The target was Cpp29, from Campylobacter.

Target sequence: MLGTRFELDEEKILRENEYDLEDIYAKIEELATKRAGLTKVSKNHYEFRGEKNAQAHLGILVFNCLKHCDWFAKNVKTWEWLGDSNDENYVGDLIALFKKDKENVIWQ

Starting binder sequence: SEEEIEKEIKKLFREITKIVEDAGLKGDAAEKAEHALGMVQFNFYMRMPNFKESTEEHIDDVEKEIEKSKEDKEALRRARRLLERIVKLLE

Modelled complex:
């Protein structure tokens, strides 16, 4: 199943105290499950997977939502898209992908 | 050129997002438009080779829901036309 996972810099978030850590996680889960239609699948990392229409659901979470969120971009340490085991898989670094787009100032 | 096409597609993504958000749309048509936008963006950034047929099905679903809607049909139709333009630019 196609998916995404990320790791937040929790020490930075708590030290800077600009955002409440639990609010950030709650917002991400709301975006991933309620708005995007993905399923949370990991209790030790924030990982979300889609089944039917996973490409569209990942597009909503990743490209419509989180790509544009300053609070996510400045606090994420790792962010990957995950491929399906049944086909040629896409495993890639989403942070690197967005940094290549010079017009995307949030990720510079 | 390819760079100009990609810049135009990214501009269209922003326009469609704003149309949907500004209209404050609710219900099945807005969900289908957001779903189609997500699919087209995924296919664009991931360079998917067979995206056109799948994306066209999502756009057709949006049109069917627009015909049922009483409100903001023109905004949704404009968003749909912009989605179709993006798909053509990826051909």
């Amino acid at each position: 199943m196609l998916g995404t996972r990320f790791e937040l810099d929790e020490e930075k978030i708590l030290r800077e105290n600009e955002y409440d850590l639990e609010d950030i996680y709650a917002k991400i889960e709301e975006l991933a499950t309620k708005r995007a239609g993905l399923t949370k699948v990991s209790k030790n990392h924030y990982e979300f997977r889609g089944e039917k229409n996973a490409q569209a659901h990942l597009g909503i979470l990743v490209f419509n939502c989180l790509k544009h969120c300053d609070w996510f971009a400045k606090n994420v340490k790792t962010w990957e898209w995950l491929g399906d085991s049944n086909d040629e898989n896409y495993v890639g670094d989403l942070i690197a992908l967005f940094k290549k787009d010079k017009e995307n100032v949030i990720w510079q | 050129s390819e760079e100009e096409i990609e810049k135009e597609i990214k501009k269209l993504f922003r326009e469609i997002t704003k149309i949907v958000e500004d209209a404050g749309l609710k219900g099945d048509a807005a969900e289908k438009a957001e779903h189609a936008l997500g699919m087209v963006q995924f296919n664009f950034y991931m360079r998917m080779p067979n995206f056109k047929e799948s994306t066209e099905e999502h756009i057709d679903d949006v049109e069917k829901e627009i015909e049922k809607s009483k409100e903001d049909k023109e905004a949704l139709r404009r968003a749909r036309r912009l989605l179709e333009r993006i798909v053509k630019l990826l051909e």

Nothing here was measured experimentally: all structures and binding effects were computational predictions.

The first design, E34→D + R80→K, scored far above the starting binder. In the binder's second helix, E34 had formed a salt bridge with target R35 and rested against target I60. The shorter aspartate kept both interactions and added hydrogen bonds to target N64, including one involving the backbone. Elsewhere, binder E21 paired with target R35, and binder Q41 reached target K67. Position 80 made no steady contact, so the aspartate was the likelier cause, though it was not tested alone. Both mutations entered the running best.

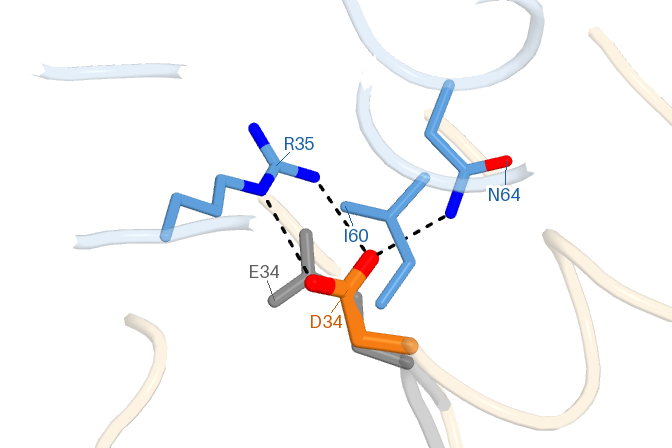
E34→D beside target R35, I60 and N64, with the old side chain gray, the new one orange and target residues blue. Each close-up shows one of several predicted models, with close polar atoms joined by dashes; the description keeps to bonds found in a majority of the models.

H35→L + R77→E was predicted to be neutral. Binder H35 had touched target A56, and leucine extended that contact to H57 and I60, while position 77 stayed off the interface. Binder R14 gained a salt bridge to target E103, but binder L25 and F42 lost contact with target R35 and F63, respectively. Gains and losses may have cancelled, and the running best stood.

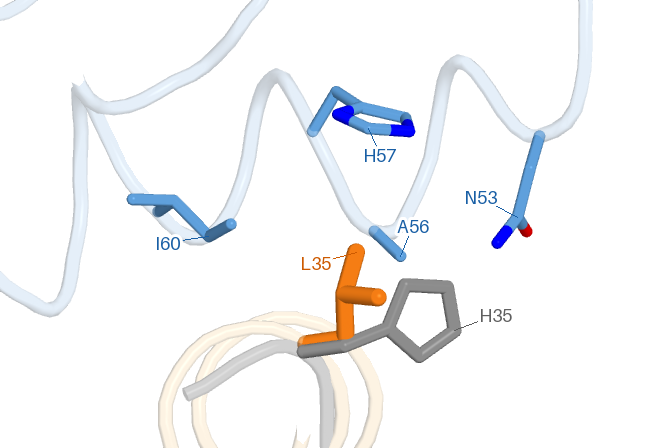
H35→L with target N53, A56, H57 and I60.

For G38→E + F42→P, the predicted effect was strongly negative, and the binder could not be placed reliably. Binder G38 had made a backbone hydrogen bond to target N64, and binder F42 had lain against target Q55, F63 and W81. Glutamate might have crowded a close approach, and proline tends to break helices, so either could have been responsible.

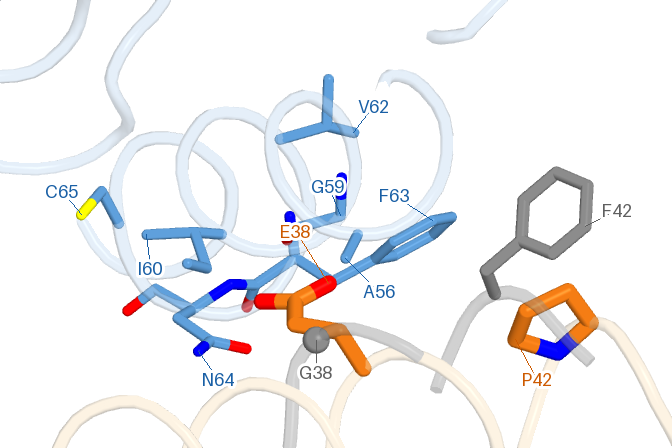
G38→E + F42→P laid onto the earlier pose, near target G59, I60, F63 and N64.

K7→R + D34→A scored far below the running best and gave no dependable pose. Binder K7 had paired with target E103, as arginine could in principle also do. Alanine, however, removed the carboxylate that had engaged target R35 and N64, making it the more plausible cause.

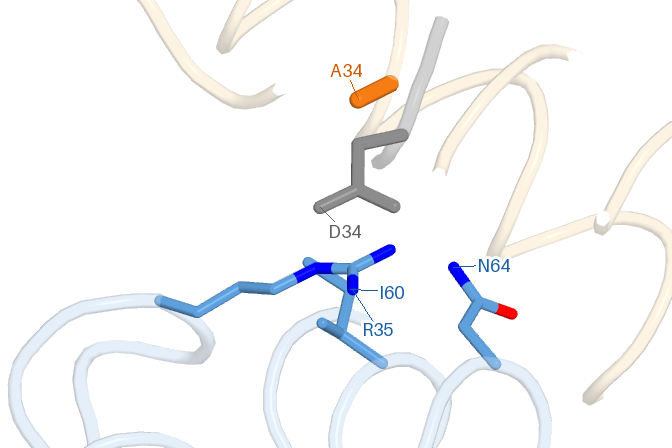
D34→A laid onto the earlier pose, with target R35, I60 and N64.

L37→I + F42→E was computed to be highly unfavorable, leaving the binding geometry uncertain. Binder L37 had leaned on target N64, and isoleucine, which branches nearer the backbone, may have fitted less well. Glutamate at 42 would also have put a charge beside the target's aromatic F63 and W81, where shedding water is probably costly.

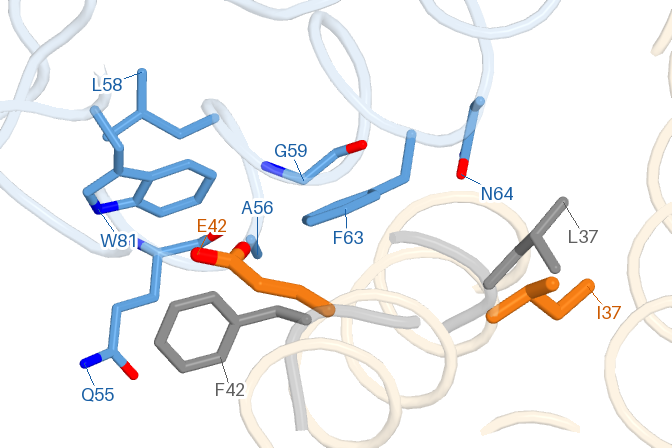
L37→I + F42→E laid onto the earlier pose, near target Q55, F63, N64 and W81.

Next, D34→T + L37→N was predicted to be strongly deleterious. No trustworthy pose emerged, but both original residues had contacted target N64. Threonine lacked the charge to pair with target R35, and asparagine replaced a helix-friendly hydrophobic side chain with a small polar one.

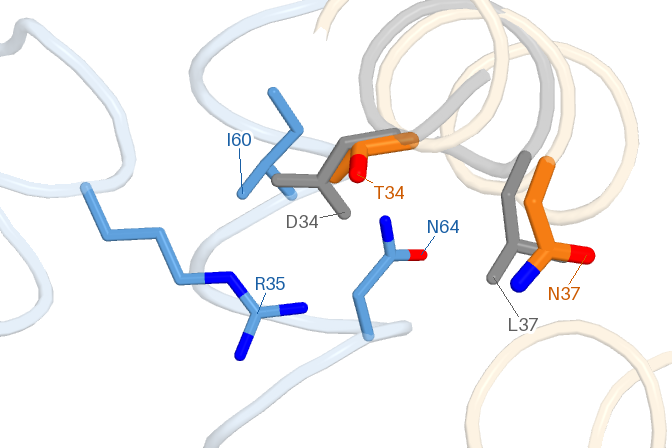
D34→T + L37→N laid onto the earlier pose, with target R35, I60 and N64.

L37→H + F42→Q scored far below the running best. Glutamine still met target Q55, F63 and W81, as phenylalanine had, but histidine only grazed target N64, and binder Q41 lost its hydrogen bond to target K67. The contacts pointed more toward position 37, although the two mutations were not separated.

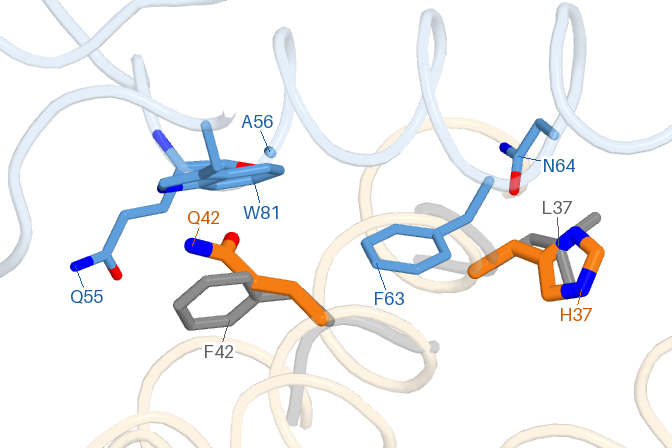
L37→H + F42→Q with target Q55, A56, F63, N64 and W81.

With D34→T + L37→M, the predicted effect was large and negative, and the complex could not be modelled with confidence. Methionine kept position 37 hydrophobic, yet fared like asparagine in the same pairing. That suggested the shared loss of aspartate mattered, without clearing either replacement at 37.

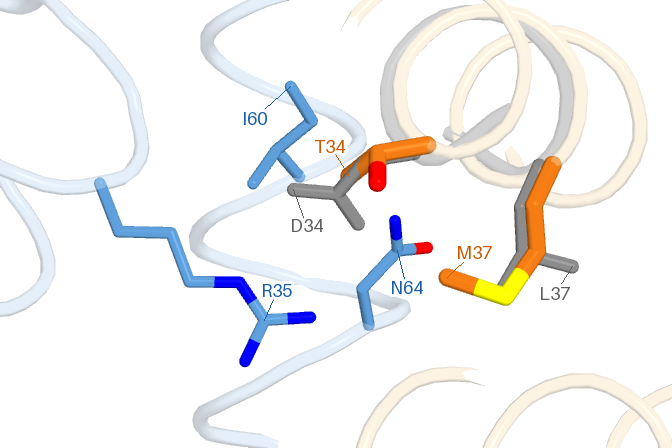
D34→T + L37→M laid onto the earlier pose, with target R35, I60 and N64.

R14→K + L25→D + Y45→V was computed to be very unfavorable. Binder Y45, in the second helix, had packed against target F63 and L97 and hydrogen-bonded to K67. The binder's loop residue L25 had touched target R35, and its R14 had brushed target H68. None of the replacements held a steady contact, the pose shifted, and the first helix lost contacts with target D101 and E103. Removing the tyrosine plausibly took away an anchor.

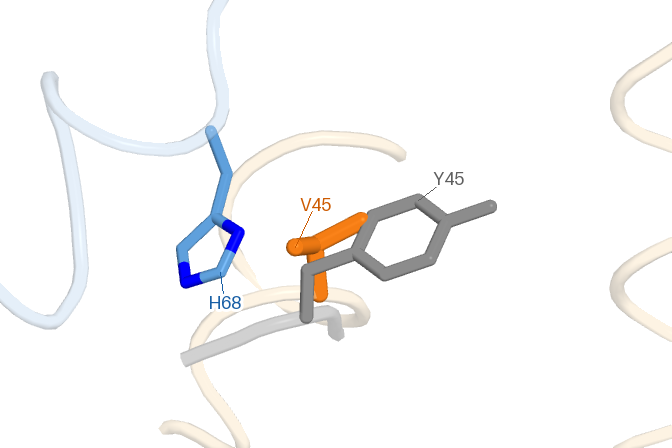
Y45→V with target H68, the old binder laid onto the new pose.

D34→Y + M39→H scored far below the running best. Histidine retained methionine's packing against target Q55 and A56 and added a hydrogen bond to Q55. Tyrosine still touched target I60, but offered R35 a hydrogen bond in place of a salt bridge and no longer bonded to N64. Binder L37 also left target N64, and a new bond to that residue from binder T17 apparently could not compensate.

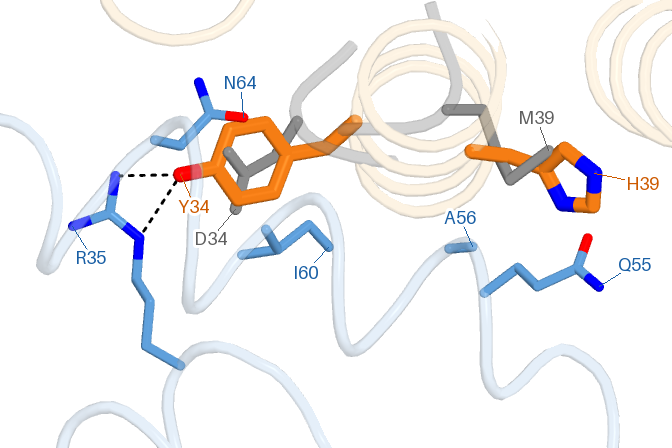
D34→Y + M39→H with target R35, Q55, A56, I60 and N64.

I16→L + H35→L + E91→Q was predicted to be beneficial, and all three mutations joined the running best. Leucine at 35 again spread from target A56 onto H57 and I60, a sensible match for that partly nonpolar surface. Positions 16 and 91 had no lasting target contact. Because H35→L had earlier been part of a neutral design, the accompanying mutations probably mattered in ways the contacts did not explain.

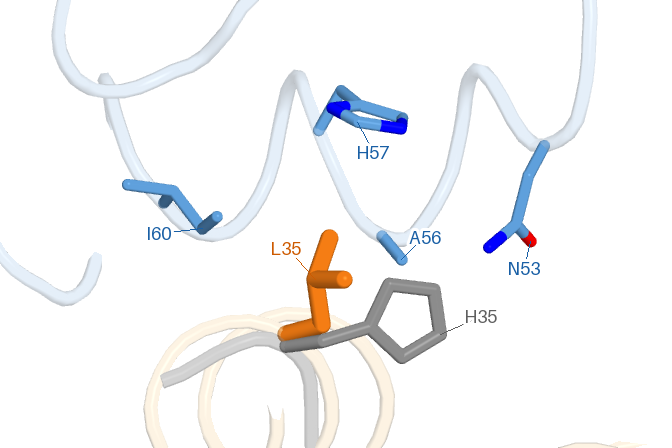
H35→L beside target N53, A56, H57 and I60.

The predicted effect of E21→A + L25→F + Y45→A was strongly negative. Phenylalanine at 25 gained packing against target R35, but alanine at 21 gave up a salt bridge to that same residue. Alanine at 45 still touched target F63 while losing L97 and K67, and binder Q41 let go of K67 too. The new packing seemed a poor exchange.

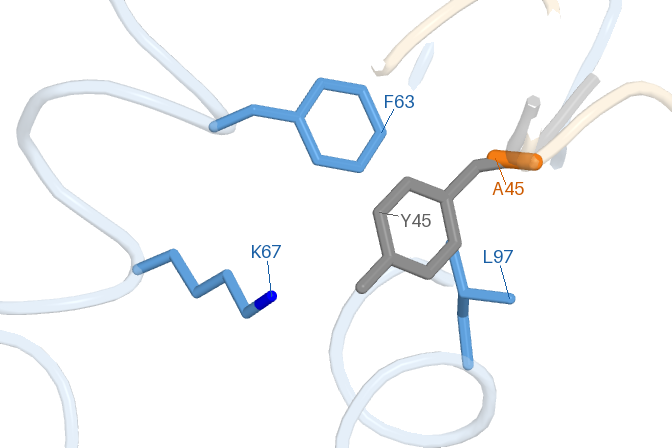
Y45→A with target F63, K67 and L97.

D34→T + Q41→K + M46→L scored below the running best. Threonine kept only the contact with target I60, losing R35 and N64. Lysine preserved glutamine's contacts with target F63 and N64 but not K67, perhaps through charge repulsion, and binder Y45 also lost its bond to K67. Leucine at 46 added target F63 to the existing W81 contact, seemingly too little to offset the polar losses.

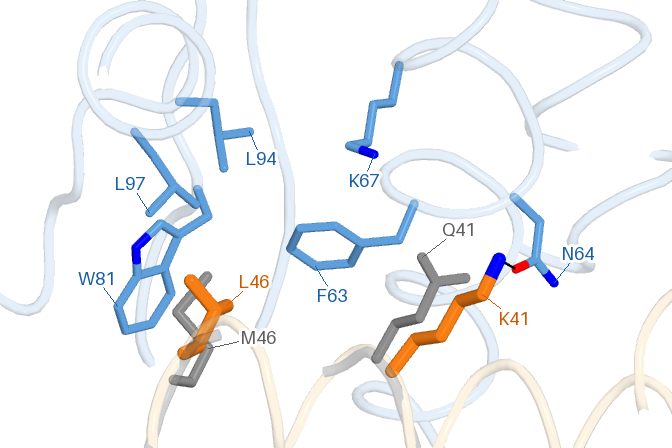
Q41→K + M46→L with target F63, N64, K67, W81, L94 and L97.

E21→D + G38→M + H58→L was predicted to be severely deleterious, with no reliable placement of the binder. Binder G38 had sat close to target Q55, A56, G59, I60 and N64, probably leaving no room for methionine. The design also shortened the acid facing target R35 and removed the third-helix histidine that had hydrogen-bonded to target N53, so crowding was only one candidate.

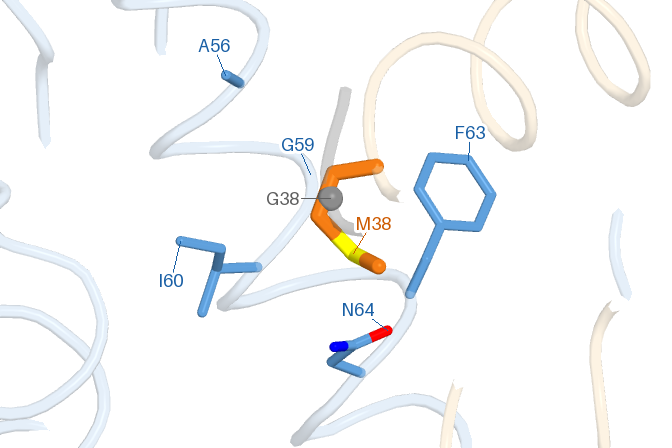
G38→M laid onto the earlier pose, with target A56, G59, I60, F63 and N64.

K32→T + F42→N was computed to be favorable and became the running best. In the preceding best, binder F42 had touched target Q55 and W81. Asparagine met both and F63 as well, and binder M46 also gained contact with F63, although binder Q41 lost its bond to target K67. The smaller residue may have let the helix settle better. Position 32 made no steady contact, but an indirect contribution remained possible.

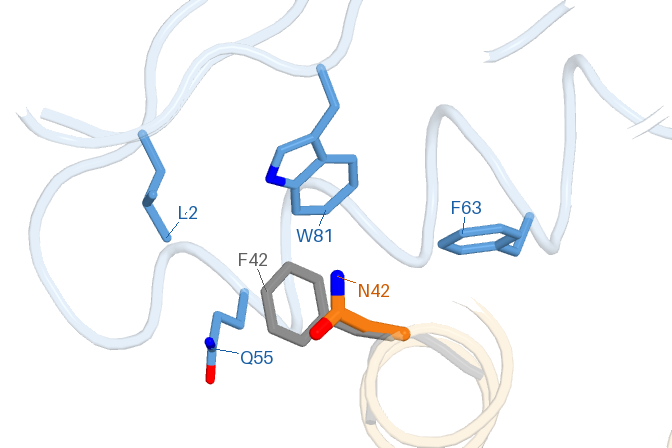
F42→N with target L2, Q55, F63 and W81.

K7→Q + K10→R + Y45→V scored far below the running best. Position 7 only skimmed target E103 before and after. Arginine, despite its charge, failed to keep the salt bridge from binder K10 to target D101. Valine touched target F63 and L97 this time, but had no hydroxyl for K67, and binder H58 lost its bond to target N53. Hydrophobic contact alone appeared insufficient.

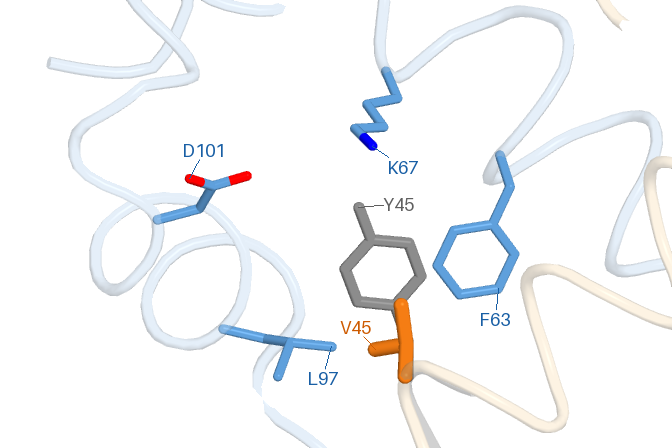
Y45→V with target F63, K67, L97 and D101.

For K10→I + R14→A + L37→I, the predicted effect was sharply negative. Isoleucine at 37 kept the contact with target N64, and position 14 was marginal either way, but isoleucine at 10 could not form a salt bridge to target D101. Binder T17 gained some packing, while binder M46 lost target F63 and binder H58 lost target N53. The echo of the previous design suggested that K10 mattered.

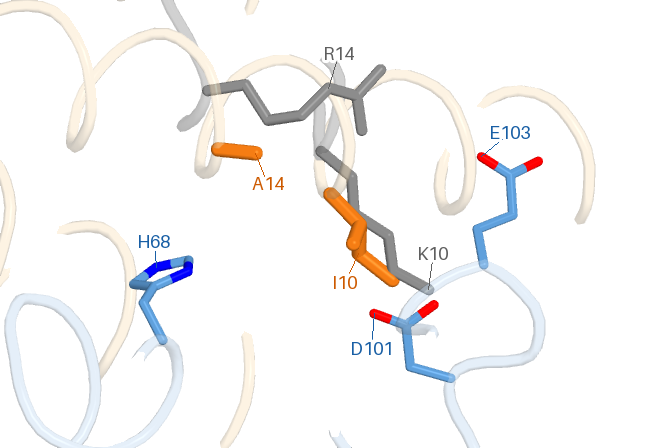
K10→I + R14→A with target H68, D101 and E103.

E21→D + M39→I was predicted to be neutral and was not carried forward. Aspartate maintained the salt bridge to target R35, and isoleucine covered target Q55 and A56 as methionine had. Binder N42 traded packing against target Q55 for a hydrogen bond to its backbone, and binder Y45 slipped off target L97. Both mutations conserved the local chemistry, which probably explained the tolerance.

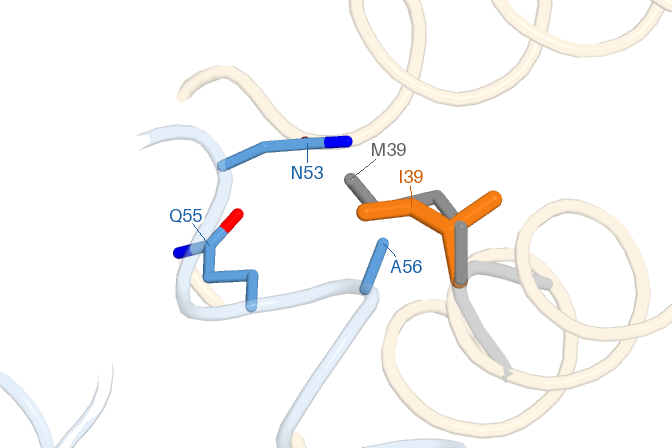
M39→I with target N53, Q55 and A56.

The best design overall therefore carried I16→L + K32→T + E34→D + H35→L + F42→N + R80→K + E91→Q. It scored far above the start, and its interface was predicted with confidence.

Final binder sequence: SEEEIEKEIKKLFRELTKIVEDAGLKGDAAETADLALGMVQNNFYMRMPNFKESTEEHIDDVEKEIEKSKEDKEALRRAKRLLERIVKLLQ

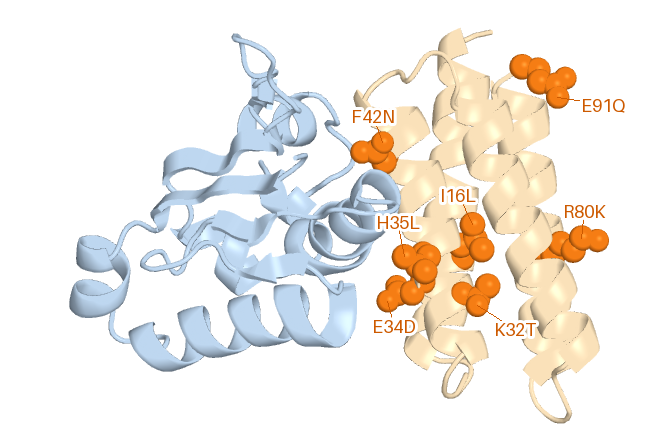
The final complex, with the target pale blue, the binder pale orange and side chains that differ from the start as orange spheres.

What did this target want from a binder? The predictions favored an interface built on the binder's second helix, with aspartate at 34 engaging target R35, I60 and N64, leucine at 37 against target N64, and glycine at 38 where the two helices ran close. They favored nonpolar side chains at 35 and 39 around target A56, and glutamine at 41 for target F63 and N64. Further along, the best model placed a compact asparagine at 42 and methionine at 46 against target F63 and W81, with tyrosine at 45 offering both a ring to target F63 and L97 and a hydrogen bond to K67. Support came from lysine at 10 for target D101, either acid at 21 for target R35, and histidine at 58 for target N53.

Since every design combined mutations, these preferences remained inferences. Within that limit, the predictions argued against replacing binder D34, L37 or K10, adding bulk at 38, shrinking Y45, or putting proline or a negative charge at 42.